# Nanobody substitutions against a TetR/AcrR family protein

The target is the TetR/AcrR family transcriptional regulator C-terminal domain-containing protein from Empedobacter.

Target sequence: MINTKQLPEEKFKSLFKSQFSYFKQNPCFINIVLSDGLIDNSDEVKNAIQQLLQTNFIRFNSLIKGGQETGVFRTVIASEELVHIVMGTFRLQMLKWKLASFEFDVEVQGQKTMNSILALIKV

Starting nanobody, numbered sequentially along the chain: QVQLVESGGGMVQPGGSLRLSCAASGFTSDDDAMSWVRRAPGKGPEWVSVILISDGSSSYADSVEGRFTISRDNAKNTLYLQMNSLKPEDTALYYCAREMLTKGNIKKYWGQGTQVTVSS

Co-folded model of the target and the binder:
Amino acid sequence: MINTKQLPEEKFKSLFKSQFSYFKQNPCFINIVLSDGLIDNSDEVKNAIQQLLQTNFIRFNSLIKGGQETGVFRTVIASEELVHIVMGTFRLQMLKWKLASFEFDVEVQGQKTMNSILALIKV
Amino acid sequence: QVQLVESGGGMVQPGGSLRLSCAASGFTSDDDAMSWVRRAPGKGPEWVSVILISDGSSSYADSVEGRFTISRDNAKNTLYLQMNSLKPEDTALYYCAREMLTKGNIKKYWGQGTQVTVSS
């Protein structure tokens, strides 16, 4: 039986699995989000990217805060700062995947890195 | 079926306040988010704010941070946007949106919009 201390861990893993799966199905969003901003994007695309990033920010923050409130995650670092670290690390995995011409399974390799972050923030 | 109906728009002078409402009918999951998006004349859509159904966590565009407050009344299934210290650049058609993110699928529902006009 999974106890309550394991639910935030499983939510963390599941949320990242869903994010990797989403971008594997939608690689054009990866190219747009990872650009240096020299690409002339329509307002519709810019708005969609911003909505995705902000919604993901509050989802990750809610998850991390929930784990901190239940004693599963450490509280020494504010949840918002942990979200910055988590999202930055995720973006790095996406960049590495793109630079490798999508030739490795980013879900497998990216998830390994995100699980390492989980190990750092757990009590 | 999801329906979203916005109200509360109108004309107001700079520095004024308005509260927008979005009556939602339909259903929730823990993964749902609700948001406000605005479209100024001659411009594309601009995300304004988002709130999670599950715990009320929220975020704001830089342009409205500190002036606007998103909130939700779960009992009435109604989303609000309190807009204070309004500026002429806040003039726009404001839309309420609901977003479901499930297993790599995003479903988004939009209202018809409510007009906010800030002018002397």

All structures and effects on binding described here are computed predictions, not laboratory measurements.

## Gly104Asp

Gly104Asp, in the binder's CDR3 loop, is predicted to boost binding and is carried forward. Glycine only grazes target Tyr22 and Gln25, whereas aspartate forms a backbone hydrogen bond to Gln25. Binder Glu99 also gains a backbone hydrogen bond to target Arg59. Since both bonds involve backbone, the benefit may come from steadying a flexible loop more than from adding charge.

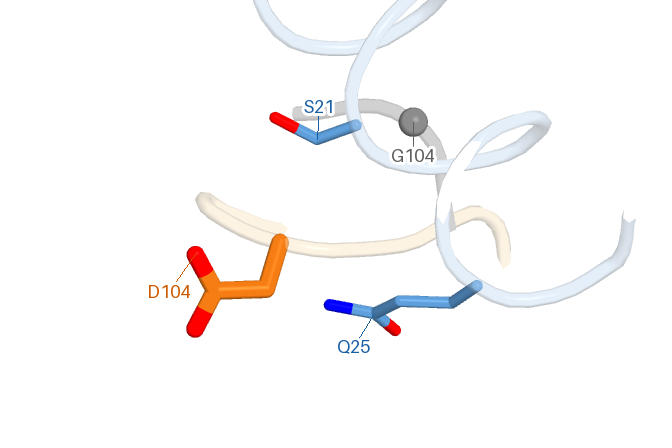
Gly104Asp with the old binder laid onto the new pose, showing the old residue in gray, the new in orange, and target Ser21 and Gln25 in blue. Each close-up shows one of several predicted models, with close polar atoms joined by dashes; the text follows the consensus of the predictions, so the two can differ.

## Ser57Gly

With Ser57Gly in CDR2, predicted affinity falls, so serine stays. It lightly contacts target Ile58 and Ser62, and glycine keeps only the touch on Ile58. Removing the side chain may cost a little surface fit while loosening the loop.

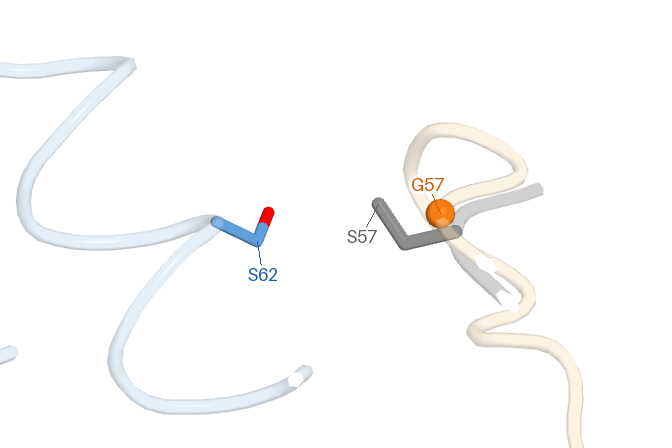
Ser57Gly beside target Ser62.

## Leu52Lys

The CDR2 substitution Leu52Lys ranks far worse than the running best. Leucine rests against target Ile58 and Arg59, but the lysine candidate cannot be placed reliably on the target. A positive charge is probably unwelcome between a hydrophobic isoleucine and an arginine that is itself positive.

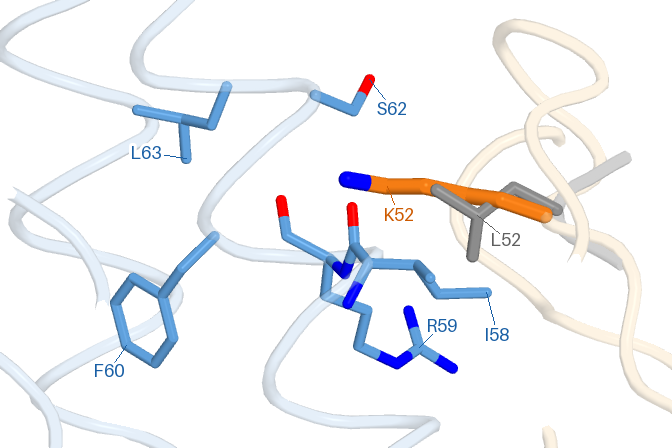
Leu52Lys laid onto the earlier design's pose, near target Ile58, Arg59 and Ser62.

## Ser57Tyr and Asn105Ile

Pairing Ser57Tyr in CDR2 with Asn105Ile in CDR3 gives a large predicted loss. The old contacts are light: serine with target Ile58 and Ser62, asparagine with target Tyr22 and Gln25. Both replacements add hydrophobic bulk, but no dependable binding geometry emerges, and this candidate cannot separate their effects.

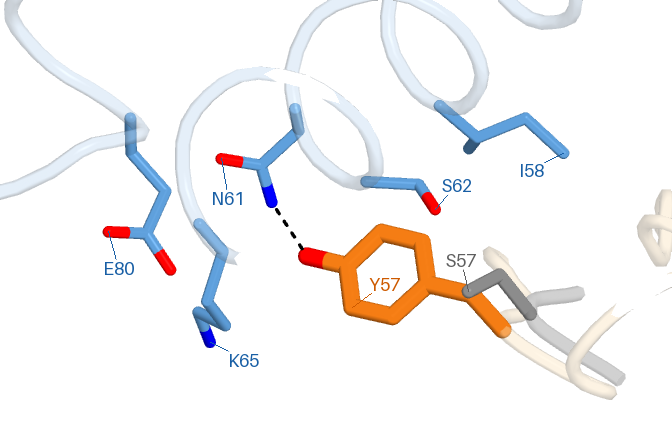
Ser57Tyr among target Ile58, Asn61, Ser62 and Lys65.

## Asp31Gln

Asp31Gln in CDR1 is predicted to diminish binding sharply. Aspartate makes a backbone hydrogen bond to target Arg59, which glutamine merely brushes. Binder Glu99 loses its backbone bond to that arginine too. The negative charge may help hold Arg59 where two binder loops can reach it.

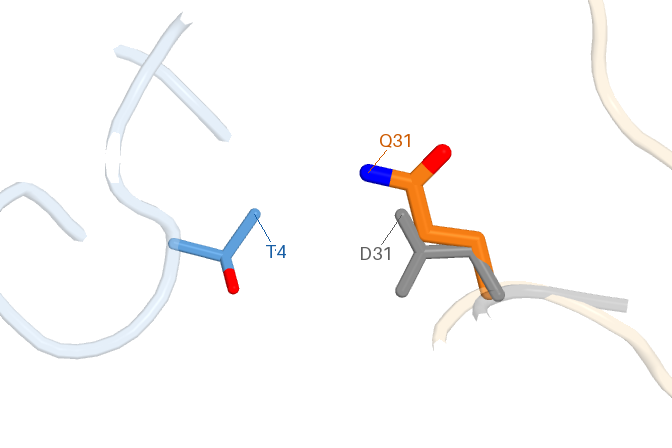
Asp31Gln beside target Thr4.

## Lys108Glu

Lys108Glu in CDR3 leaves predicted affinity about level and is not adopted. In the running best, lysine only skims target Gln51, and glutamate does the same. Tolerance of a full charge reversal suggests that charge matters little here.

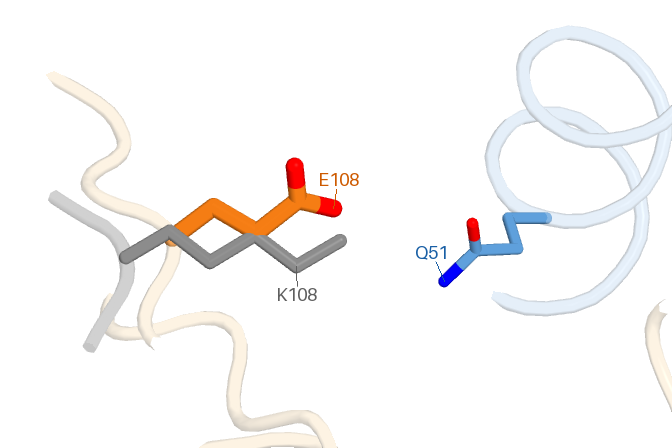
Lys108Glu next to target Gln51.

## Asp55Tyr

Predicted affinity falls steeply with Asp55Tyr in CDR2. Aspartate hydrogen-bonds to target Ser62, while the tyrosine candidate has no trustworthy placement. A short carboxylate is a good acceptor for a serine hydroxyl, and a large aromatic side chain probably cannot reproduce that geometry.

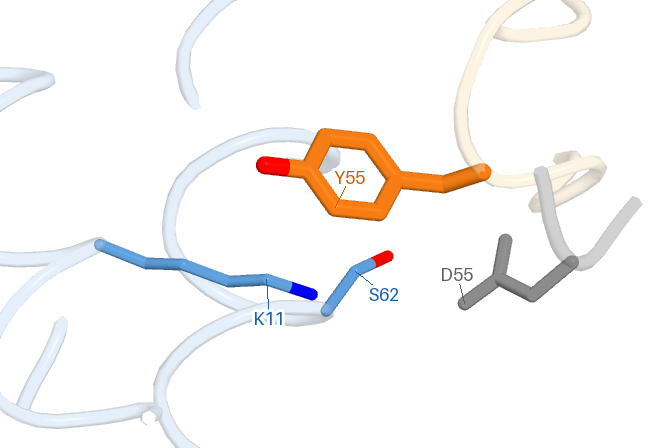
Asp55Tyr with target Lys11 and Ser62.

## Leu52Ile and Ile106Pro

Together, Leu52Ile in CDR2 and Ile106Pro in CDR3 rank far worse. Both positions keep their partners: target Ile58 and Arg59 for the first, target Tyr22 for the second. However, binder Glu99 loses its backbone hydrogen bond and salt bridge to target Arg59. Isoleucine's different branching could shift the arginine, or proline could reshape CDR3. A substitution can preserve its own contacts while disturbing others.

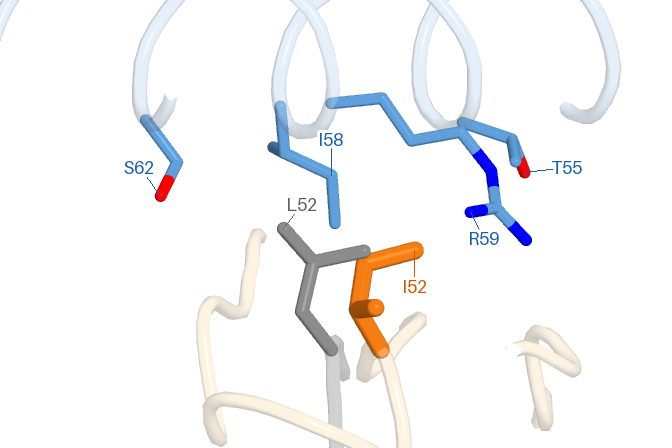
Leu52Ile among target Thr55, Ile58, Arg59 and Ser62.

## Asp55Lys

Asp55Lys in CDR2 brings a large predicted loss. It removes the aspartate that bonds to target Ser62, and the modelled complex becomes unreliable. Since tyrosine also fares badly, losing the short acidic group is a simpler explanation than gaining a positive charge.

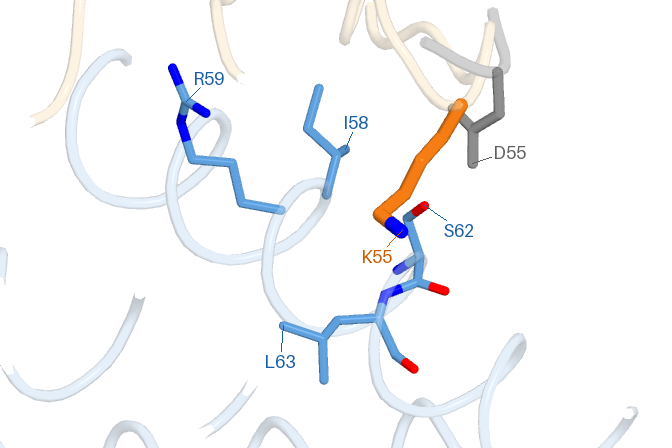
Asp55Lys laid onto the earlier design's pose, near target Arg59 and Ser62.

## Ser57Phe

The candidate carrying Ser57Phe in CDR2 ranks far worse. Serine sits lightly against target Ile58 and Ser62, but with phenylalanine the binder finds no convincing position. Alongside the glycine and tyrosine candidates, this suggests a site that benefits from a small side chain and lacks room for a ring.

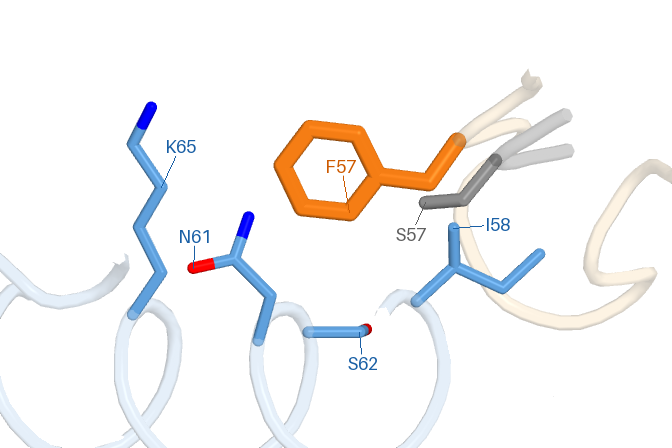
Ser57Phe near target Ile58, Asn61, Ser62 and Lys65.

## Thr102Asn and Lys108Ser

Thr102Asn and Lys108Ser, both in CDR3, are jointly predicted to diminish binding greatly. The original residues only graze target Ser18 and Gln51, respectively, and the new complex is too uncertain to interpret. Binder position 108 tolerates glutamate, which casts suspicion on Thr102Asn, but these faint contacts do not explain the loss.

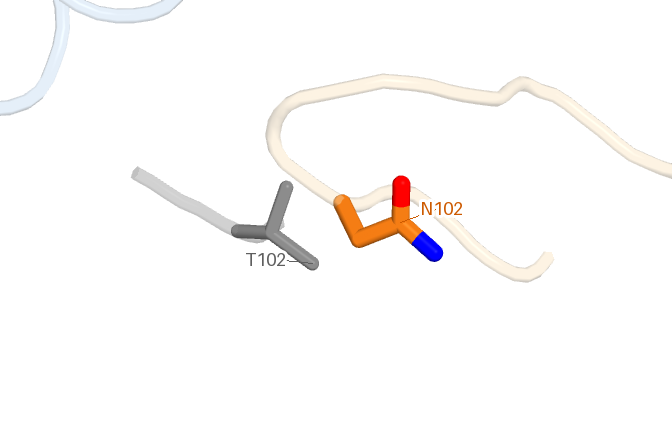
Thr102Asn, with no target residue close enough to draw.

## Met100Gln and Asn105Ser

Predicted affinity rises with Met100Gln and Asn105Ser in CDR3, and both join the running best. Neither methionine nor glutamine contacts the target steadily. At binder position 105, light contact shifts from target Tyr22 and Gln25 to Ser18 and Tyr22. The contacts offer no clear reason for the gain, and neither substitution can be credited alone.

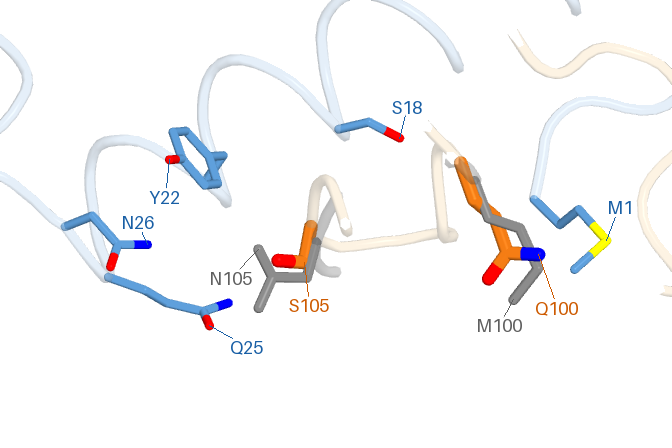
Asn105Ser and Met100Gln, with target Ser18, Tyr22 and Gln25.

## Val50Ser and Lys103Trp

Combining Val50Ser in CDR2 with Lys103Trp in CDR3 ranks far worse than the new running best. Valine lies against target Gln54 and Ile58, whereas serine hydrogen-bonds to target Thr55. Tryptophan, like lysine, only brushes target Lys17 and Ser18, adding a touch on Ser21. The new bond may not repay the lost packing, although the bulky tryptophan could also contribute.

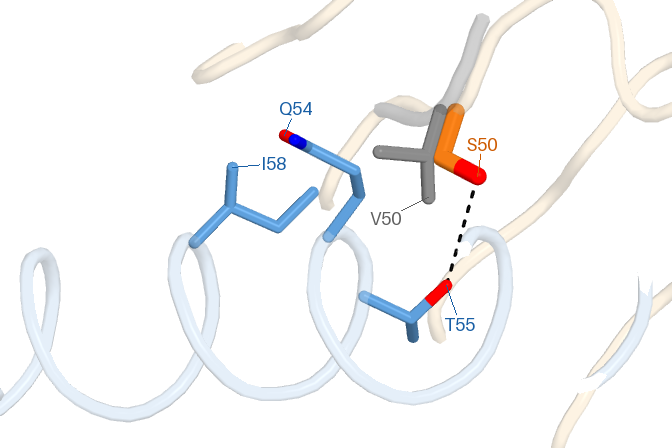
Val50Ser beside target Gln54, Thr55 and Ile58.

## Ala33Val and Lys103Asp

Ala33Val in CDR1 and Lys103Asp in CDR3 yield a predicted gain, and both are kept. Alanine scarcely reaches target Thr55 and Arg59, while the larger valine fits against both. Aspartate trades lysine's faint contacts with target Lys17 and Ser18 for a hydrogen bond to the backbone of target Met1. Better filling, the new bond, or both may be responsible.

The wider interface also adjusts. Binder Ser57 and Ser59 gain packing against target Ile58 and Gln54, respectively. Binder Gly44 moves its backbone bond from target Asp43 to Glu44, and binder Pro45 stops packing against target Glu44 and Asn47.

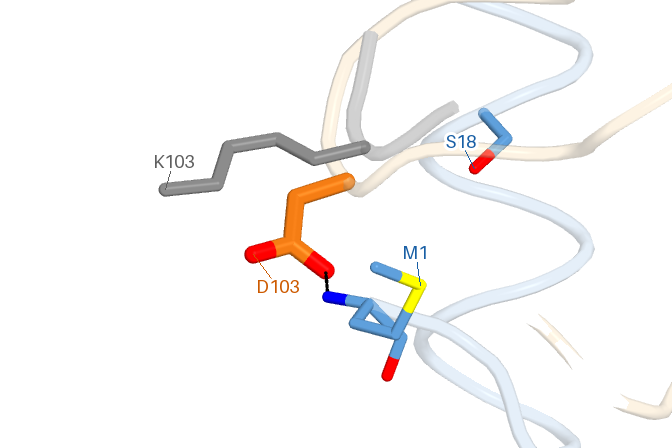
Lys103Asp with target Met1 and Ser18.

## Asp32Thr and Ser35Ala

A large predicted loss follows Asp32Thr and Ser35Ala in CDR1. Neither original residue has a steady target contact, yet the candidate cannot be positioned with confidence. Direct contacts do not explain this. One or both residues may support the shape of the binding loops.

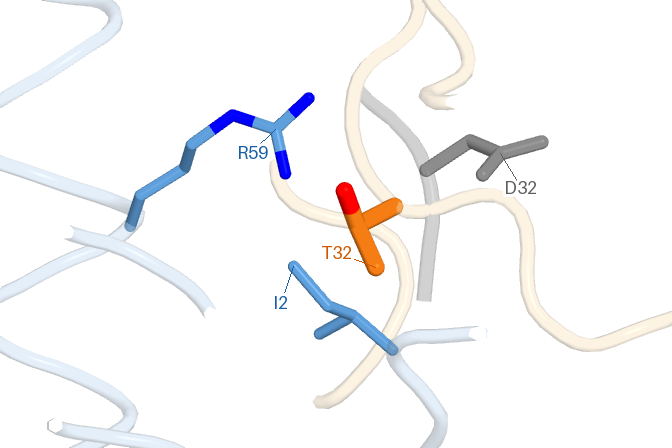
Asp32Thr laid onto the earlier design's pose, with target Ile2 and Arg59.

## Asp104Gln and Ile106Leu

The CDR3 pair Asp104Gln and Ile106Leu ranks worse and is dropped. Aspartate's backbone bond to target Gln25 disappears, leaving glutamine without a steady partner. Isoleucine leans on target Tyr22, whereas leucine only grazes target Arg59. This stretch of loop seems to slip off the target helix, and either substitution could be the cause.

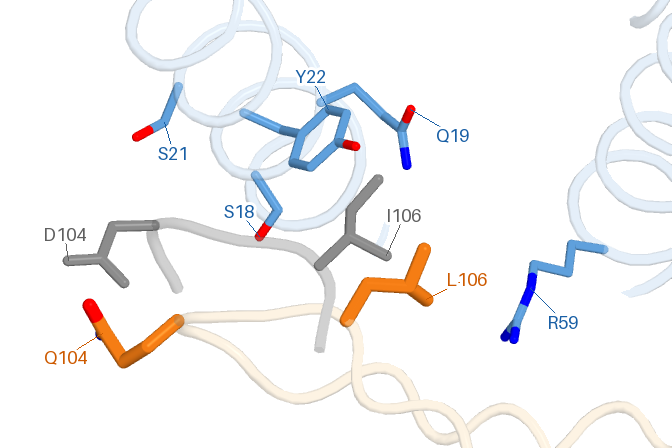
Asp104Gln and Ile106Leu, with target Ser18, Tyr22 and Arg59.

## The overall best design

The best design carries Ala33Val, Met100Gln, Lys103Asp, Gly104Asp and Asn105Ser. It ranks far better than the start, and its predicted interface is moderately confident.

Final sequence: QVQLVESGGGMVQPGGSLRLSCAASGFTSDDDVMSWVRRAPGKGPEWVSVILISDGSSSYADSVEGRFTISRDNAKNTLYLQMNSLKPEDTALYYCAREQLTDDSIKKYWGQGTQVTVSS

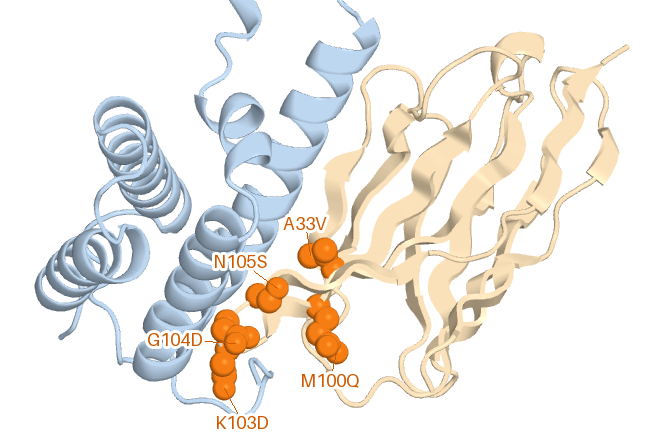
The final complex, with the target pale blue, the binder pale orange, and side chains that differ from the start as orange spheres.

## What this target wants from a binder

The predictions favor a binder that surrounds target Ile58 and Arg59 with aliphatic and acidic residues. Binder Val50 and Leu52 cover the isoleucine, while Val33 and Leu101 press against the arginine. Binder Asp31 and Glu99 make backbone bonds to that arginine and form salt bridges with target Lys11 and Arg59, respectively. Nearby, the favored binder residues are a short, acidic Asp55 for target Ser62 and a small Ser57.

Around this center, the best model places binder Trp47 against target Gln50, Gln51 and Gln54, although no candidate tests that residue. Binder Ile106 supplies a hydrophobic partner for target Tyr22, and binder Asp30, Thr102, Asp103 and Asp104 hydrogen-bond to target Thr4, Ser18, Met1 and Gln25, respectively.

On the binder, the predictions disfavor lysine at 52, lysine or tyrosine at 55, glycine or aromatic rings at 57, and glutamine at 31. They also argue against changes that separate binder Glu99 from target Arg59, and against assuming that a residue with little target contact is free to change.